Side-chain substitutions in a minibinder against ribosomal RNA large subunit methyltransferase H

The site on this Erysipelothrix methyltransferase mixes leucine, methionine and aromatic side chains with arginines and glutamates. A binder must therefore cover nonpolar surface without stranding the neighbouring charges, which lose contact with water as the interface closes. All structures and binding effects described here, however plausible, were computed and not measured.

Target sequence: MIKIIAIGKIKEKPMQALIQEYEKRLKPIHSVEMIELTNSNKSDVTSIIEDECQRILEKIDDRDYVVLMDLSGKDLDSVSMSEKIMDLIDMGKPITFIIGGSHGVNQSIRERSNYRWKISNLTFPHQLVRLMLYEQVYRFFMISKNHPYHK

Starting 94-residue binder: MEKKFDFYNFKDFLKLFKEFEKILGKDYIELLKLDDIEKQDEKIEKILEKYKNNDAFVEFINKRLPGAPADAVESFFRIFLLYVKVSKKKEKKQ

Structure prediction before any mutation:
């Protein structure tokens, strides 16, 4: 099981359609669940971050291997990341990817994470990070099968 | 001075899509005709391999995604190619 926990909803129809297409492609391959959590309605940035991170923590099981999408994280290429993810799947380890809100995450999420992954040096909007994560997850399985899609 | 691409602006997304359409030519049309996911994936990979050293494509990528590592550029390009399929498929259903 792979979970993706993200703060906020994708409202733009083109992005919704792209997410649905990745879900269609992944459905026969592996169970992938997107958990969209609502943005905090708190008034100050510190309270927003705390509320959003608490909501994220409530969706994480104690046994989950947690990957935090983080610009300060480690820069592993797709092949190396595929190997890491496939090893975890082979061990039966549940995997949870976290995409924080627009204000980022706090130390509680960073401490819970088993791995902090930088998908790119570029700063992307949060909704594009979701699409790129879906694309990377699809590639993990394609790399594992030595499918032409990656090569 | 490079600008970050903002997908929240739908007009910028459509503009980028039209620029890719012009670069891809016949490959764009061939991709649109494929219904099978495996064949779509094979075509997408062939497009990436064909265009990775294409002058117009390289110039476009360097202007829009300067300094991006290769994996990020490939992911972005694959997302746009997939958007071509999704957007055209929805238009035909109407």
């Amino acid at each position: 099981m792979i979970k993706i926990i993200a703060i906020g909803k994708i409202k733009e129809k083109p992005m919704q359609a792209l997410i649905q297409e990745y879900e269609k492609r992944l459905k026969p391959i592996h169970s992938v669940e997107m958990i969209e959590l609502t943005n905090s309605n708190k008034s100050d940035v510190t309270s927003i971050i705390e509320d959003e991170c608490q909501r994220i923590l409530e969706k994480i099981d104690d046994r989950d291997y947690v990957v935090l999408m983080d610009l300060s994280g480690k820069d592993l290429d797709s092949v190396s990341m595929s190997e890491k993810i496939m090893d975890l799947i082979d061990m039966g380890k549940p995997i949870t990817f976290i995409i924080g809100g627009s204000h980022g995450v706090n130390q509680s999420i960073r401490e819970r994470s088993n791995y902090r992954w930088k998908i790119s040096n570029l700063t992307f909007p949060h909704q594009l990070v979701r699409l790129m994560l879906y694309e990377q997850v699809y590639r993990f399985f394609m790399i594992s099968k030595n499918h032409p899609y990656h090569k | 001075m490079e600008k970050k691409f903002d997908f929240y602006n739908f007009k910028d997304f459509l503009k980028l899509f039209k620029e890719f359409e012009k670069i891809l030519g016949k490959d764009y049309i061939e991709l649109l005709k494929l219904d099978d996911i495996e064949k779509q994936d094979e075509k997408i990979e062939k497009i990436l391999e064909k265009y990775k050293n294409n002058d117009a494509f390289v110039e476009f990528i360097n202007k829009r995604l300067p300094g991006a590592p290769a994996d990020a550029v490939e992911s972005f390009f694959r997302i746009f190619l997939l958007y071509v399929k999704v957007s055209k498929k929805k238009e035909k259903k109407q």

Substitutions always refer to the binder, and each step was compared with the best design so far.

Step 1 made Leu82Glu in the binder's fifth helix, where leucine had rested against target Tyr22 and Arg25. Predicted binding was reduced. Glutamate formed a salt bridge with Arg25 but gave up the packing, and binder Ile37 and Gln40 lost their contacts with that arginine. The ion pair probably could not repay the lost nonpolar contact.

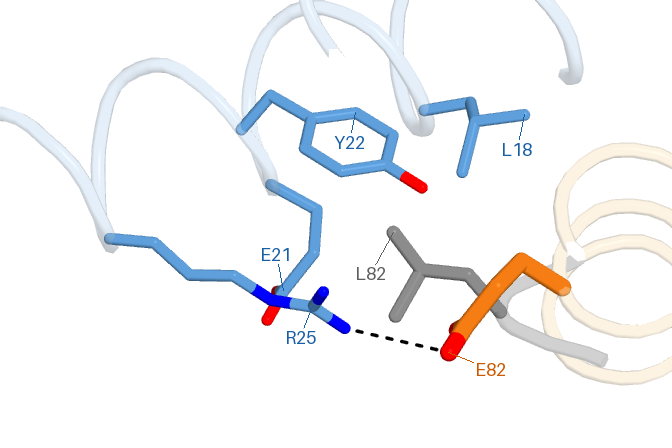
Leu82Glu beside target Tyr22 and Arg25, with the old side chain gray, the new one orange and target residues blue. The close-ups each come from a single predicted structure, whose polar contacts are dashed; only those that persist from model to model count as bonds in the text.

Step 2 combined Arg78Leu and Ile79Phe in the same helix. The arginine had formed a salt bridge with target Glu135 and a hydrogen bond to the Tyr149 backbone, while the isoleucine had touched target Leu131, Met132 and Glu135. The pair ranked worse. The binder adopted a different pose, with both new residues on target Met132 and the phenylalanine also on Phe124 and Leu128. Lost polar anchoring or added bulk could have caused the shift.

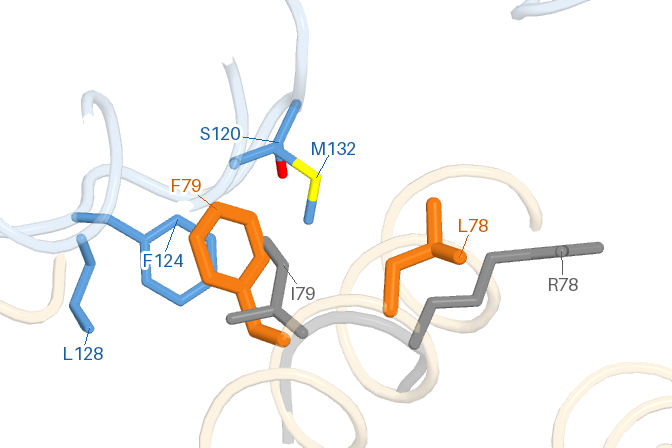
Arg78Leu and Ile79Phe near target Phe124, Leu128 and Met132, with the old binder overlaid on the new pose.

In step 3, Lys90Leu replaced a lysine late in the fifth helix that only grazed target Ala17. This was predicted to be harmless but was not retained. Leucine reached target Pro14, apparently too peripheral a contact to matter.

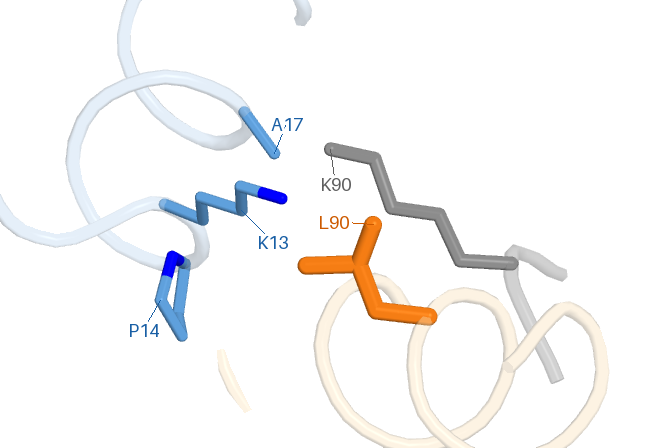
Lys90Leu near target Lys13, Pro14 and Ala17.

Step 4 paired Tyr8Gly with Asp41Asn. The loop tyrosine had brushed target Gln127. The aspartate, in the third helix, had made a salt bridge to target Arg25, hydrogen-bonded to Tyr138 and lain against Tyr138 and Tyr149. Predicted binding was essentially unchanged, and neither substitution was kept. Glycine made no lasting contact, asparagine hydrogen-bonded to Arg25 and Tyr138, and binder Phe7 gained target Phe124 and Pro125. Neutral hydrogen bonds may suffice at position 41, unless the new packing masked a loss.

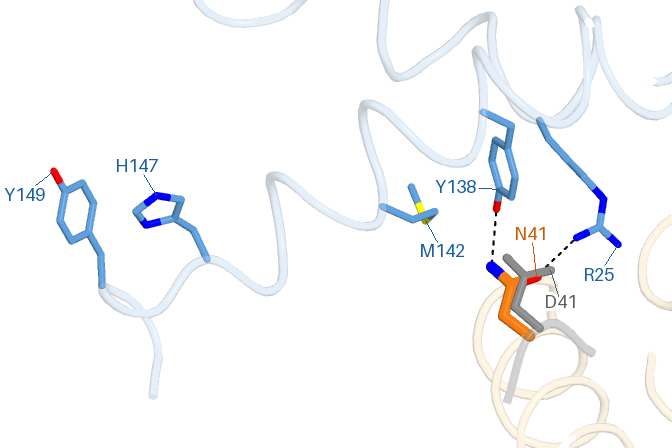
Asp41Asn among target Arg25, Tyr138 and Tyr149.

Step 5 tested Asp41Val, at that same partner of target Arg25 and Tyr138, with Pro69Val, at a loop proline that skimmed target Ser120 and Asn121. The variant ranked far worse and could not be placed reliably on the target. Valine offers no side-chain hydrogen bonds, and removing proline may have loosened the loop, but the two effects could not be separated.

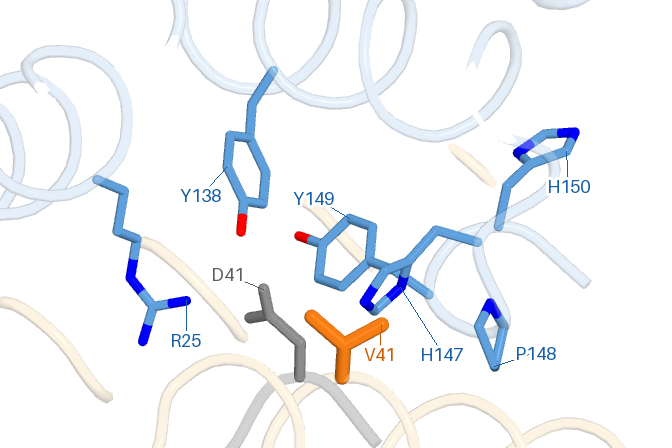
Asp41Val near target Arg25, Tyr138 and Tyr149, with the variant overlaid on the earlier pose.

Step 6 introduced Glu45Gly and Leu82Ile. The third-helix glutamate had lightly touched target residues Pro148 to Lys151, and the leucine had sat on target Tyr22 and Arg25. Predicted binding was improved, and both were carried forward. Isoleucine kept those partners and added target Leu18 and Glu21, while glycine remained marginal. Binder Glu38 gained a hydrogen bond to target His147 and binder Leu14 met target Pro14, although binder Leu65 left target Leu122. The branched isoleucine may have fitted better, but neither substitution was tested alone.

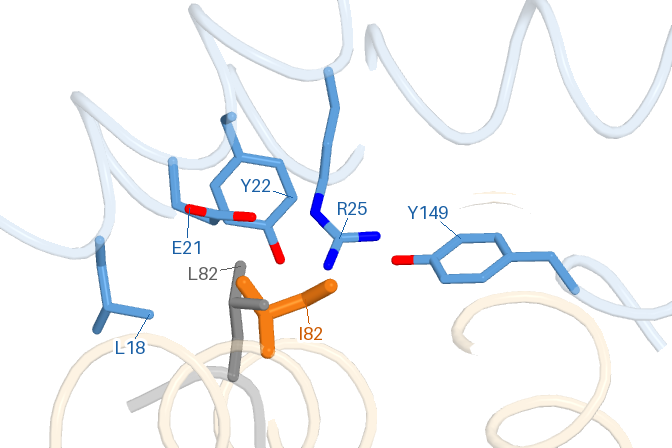
Leu82Ile among target Leu18, Glu21, Tyr22 and Arg25.

In step 7, Phe7Tyr added a hydroxyl to a loop ring that lay on target Leu128. The design ranked about the same and was set aside. Tyrosine leaned on target Phe124 instead, seemingly trading one hydrophobic contact for a comparable one.

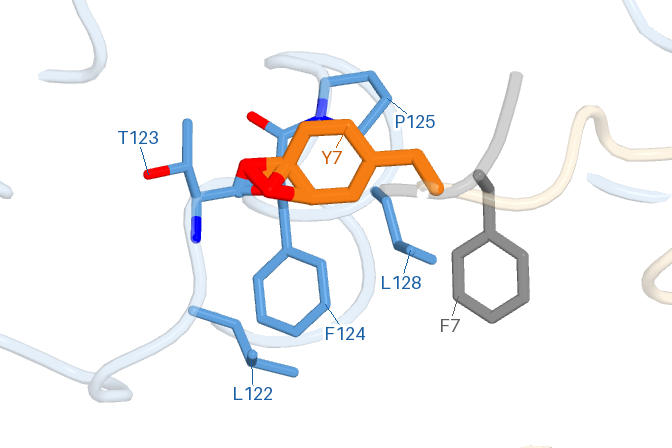
Phe7Tyr near target Phe124 and Leu128.

Step 8 reversed a charge with Arg78Glu. The arginine now lay along target Glu135, Arg139, Tyr149 and His150, close to the like charge of Arg139, and hydrogen-bonded to the Tyr149 and His150 backbones. The reversal was predicted to be harmful. Glutamate paired with Arg139 and hydrogen-bonded to Tyr149, but it faced the negative Glu135 and could not donate to backbone carbonyls. It probably exchanged one repulsion for another while sacrificing an anchor.

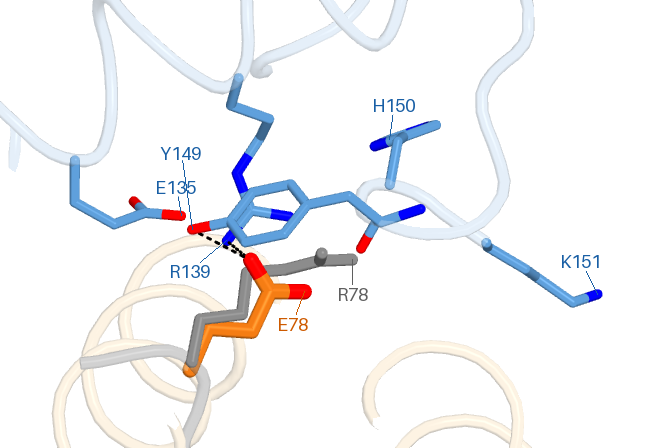
Arg78Glu among target Glu135, Arg139, Tyr149 and His150.

In step 9, Ser75Thr enlarged a fifth-helix residue that hydrogen-bonded to target Gln136. It was predicted to be helpful and joined the best design so far. Threonine preserved the bond and also pressed against target Met132 and Glu135, suggesting that its methyl group filled spare room.

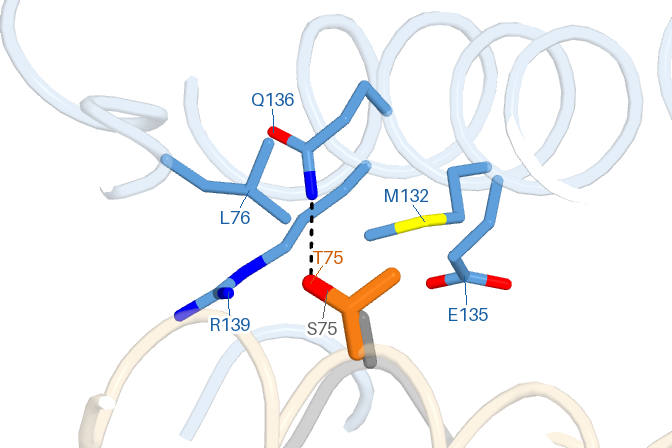
Ser75Thr beside target Met132, Glu135 and Gln136.

Step 10 combined Ile82Tyr and Tyr83Phe. The isoleucine had nestled among target Leu18, Glu21, Tyr22 and Arg25, and the tyrosine had covered target Pro14 and Leu18. Predicted binding was greatly reduced, with no dependable arrangement of the complex. A ring may have been too large for position 82, though the hydroxyl lost at 83 could also have mattered.

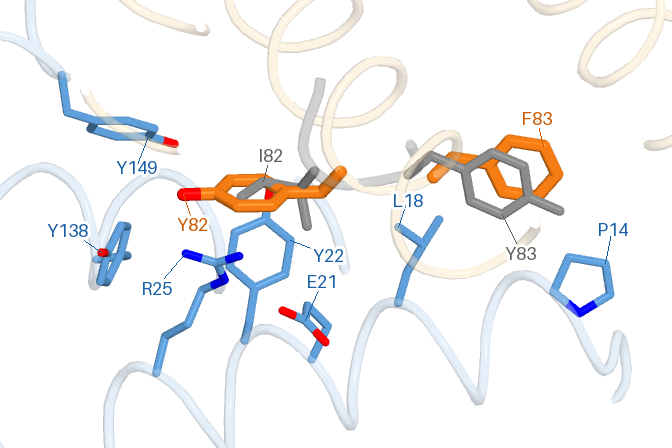
Ile82Tyr and Tyr83Phe near target Pro14, Leu18, Tyr22 and Arg25.

Step 11 made Arg78Lys, keeping the positive charge of the residue that bonded to the backbones of target Tyr149 and His150. It ranked worse. Lysine still reached target Glu135 and the Tyr149 backbone, but it lost His150 and stayed near the positive Arg139. Charge alone was apparently insufficient, perhaps because arginine's broad guanidinium group can bridge more acceptors.

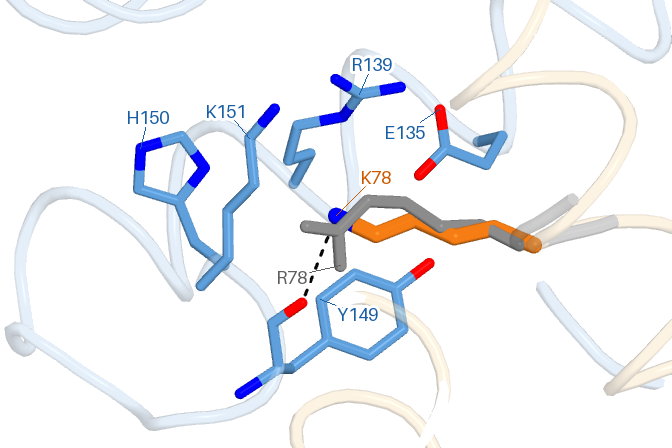
Arg78Lys among target Glu135, Arg139, Tyr149 and His150.

In step 12, Ala72Val altered a fifth-helix residue with no persistent target contact. Predicted binding was improved, and the valine was kept. It reached the ring of target Phe124, probably covering hydrophobic surface that alanine was too short to touch.

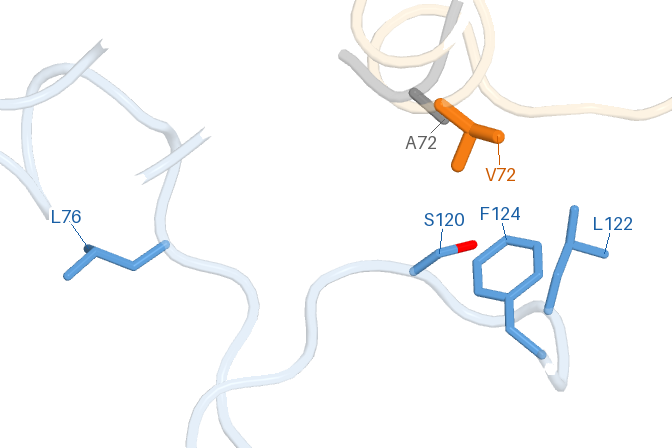
Ala72Val near target Leu122 and Phe124.

Step 13 joined Phe10Tyr to Glu49Tyr. The first-helix phenylalanine had lain on target Glu12, Pro14 and Met15, whereas the third-helix glutamate had only brushed target Lys151. Together they were predicted to be harmful. Tyr10 kept the same partners and Tyr49 found no stable one, so the contacts did not explain the loss.

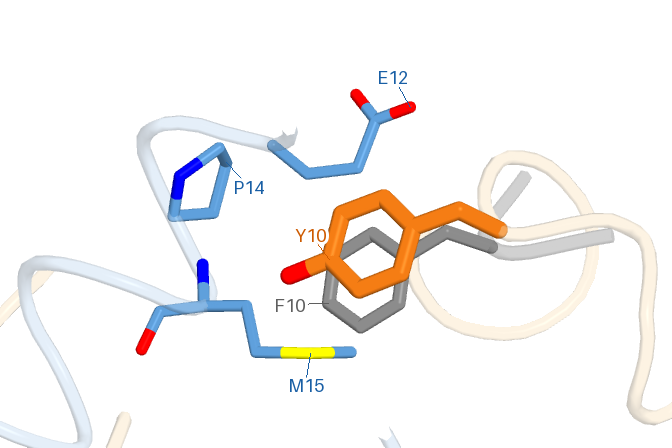
Phe10Tyr against target Glu12, Pro14 and Met15.

In step 14, Glu49Gln neutralized that glutamate at the edge of target Lys151. Predicted binding was about unchanged, and the best design so far stood. Glutamine touched the lysine just as faintly, suggesting that this charge contributed little.

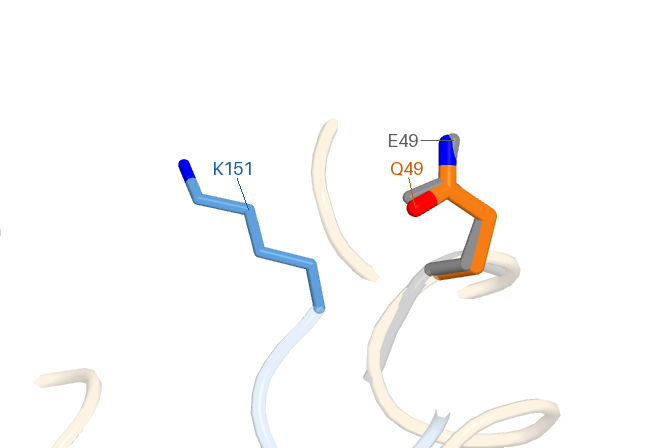
Glu49Gln near target Lys151.

Step 15 made Ala68Leu, at a loop alanine by then in slight contact with target Leu122, and Glu74Asp, at a fifth-helix salt bridge to target Arg139. The pair was predicted to be harmless and was not adopted. Aspartate maintained the bridge and leucine hardly engaged Leu122, so the interface probably gained little. Binder Phe7 picked up target Pro125 while binder Phe76 lost target Phe124.

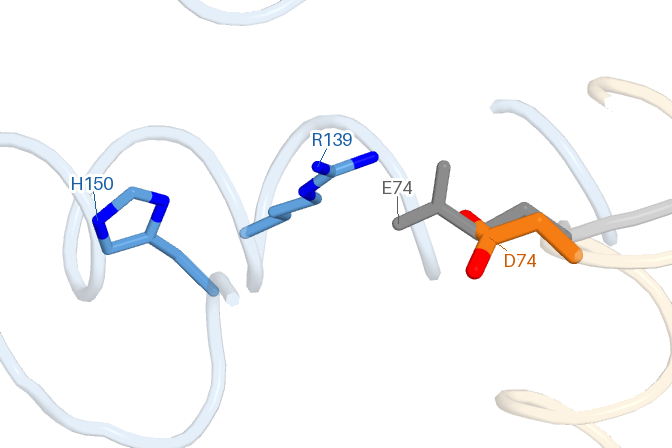
Glu74Asp near target Arg139 and His150.

The best design overall carried Glu45Gly, Ala72Val, Ser75Thr and Leu82Ile. It ranked far better than the start, and its interface was predicted with confidence.

Final binder sequence: MEKKFDFYNFKDFLKLFKEFEKILGKDYIELLKLDDIEKQDEKIGKILEKYKNNDAFVEFINKRLPGAPADVVETFFRIFLIYVKVSKKKEKKQ

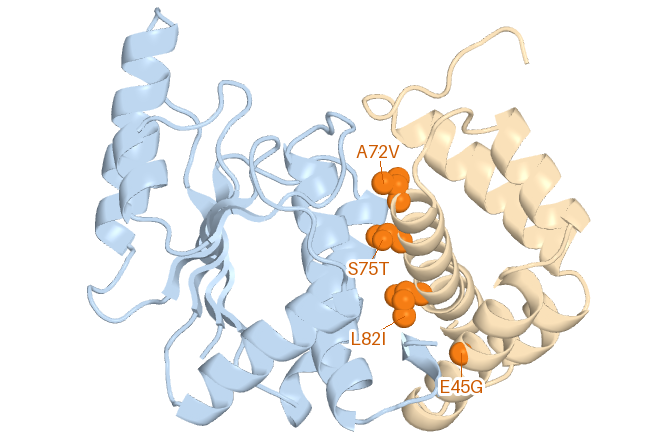
The final complex, with the target pale blue, the binder pale orange and side chains that differ from the start shown as orange spheres.

The predictions favored a closely fitted fifth helix. Binder Val72, Phe76 and Ile79 covered the target's hydrophobic patch around Phe124, Leu128 and Met132, while binder Ile82, Tyr83 and Val86 gathered on target Leu18. The preferred side chains were a small hydrophobe at 72, a hydroxyl with a methyl at 75, and a branched aliphatic group at 82. Among the polar positions, the models favored arginine at 78 for the backbone of target Tyr149 and His150, either acid at 74 for target Arg139, and aspartate or possibly asparagine at 41 for target Arg25 and Tyr138.

They argued against replacing Arg78, even with lysine, and against an acid at 82. Tyrosine at 82 and valine at 41 also looked risky, although each was tested only alongside another substitution. Modest additions of nonpolar bulk within the interface were predicted to achieve more than changes at its rim.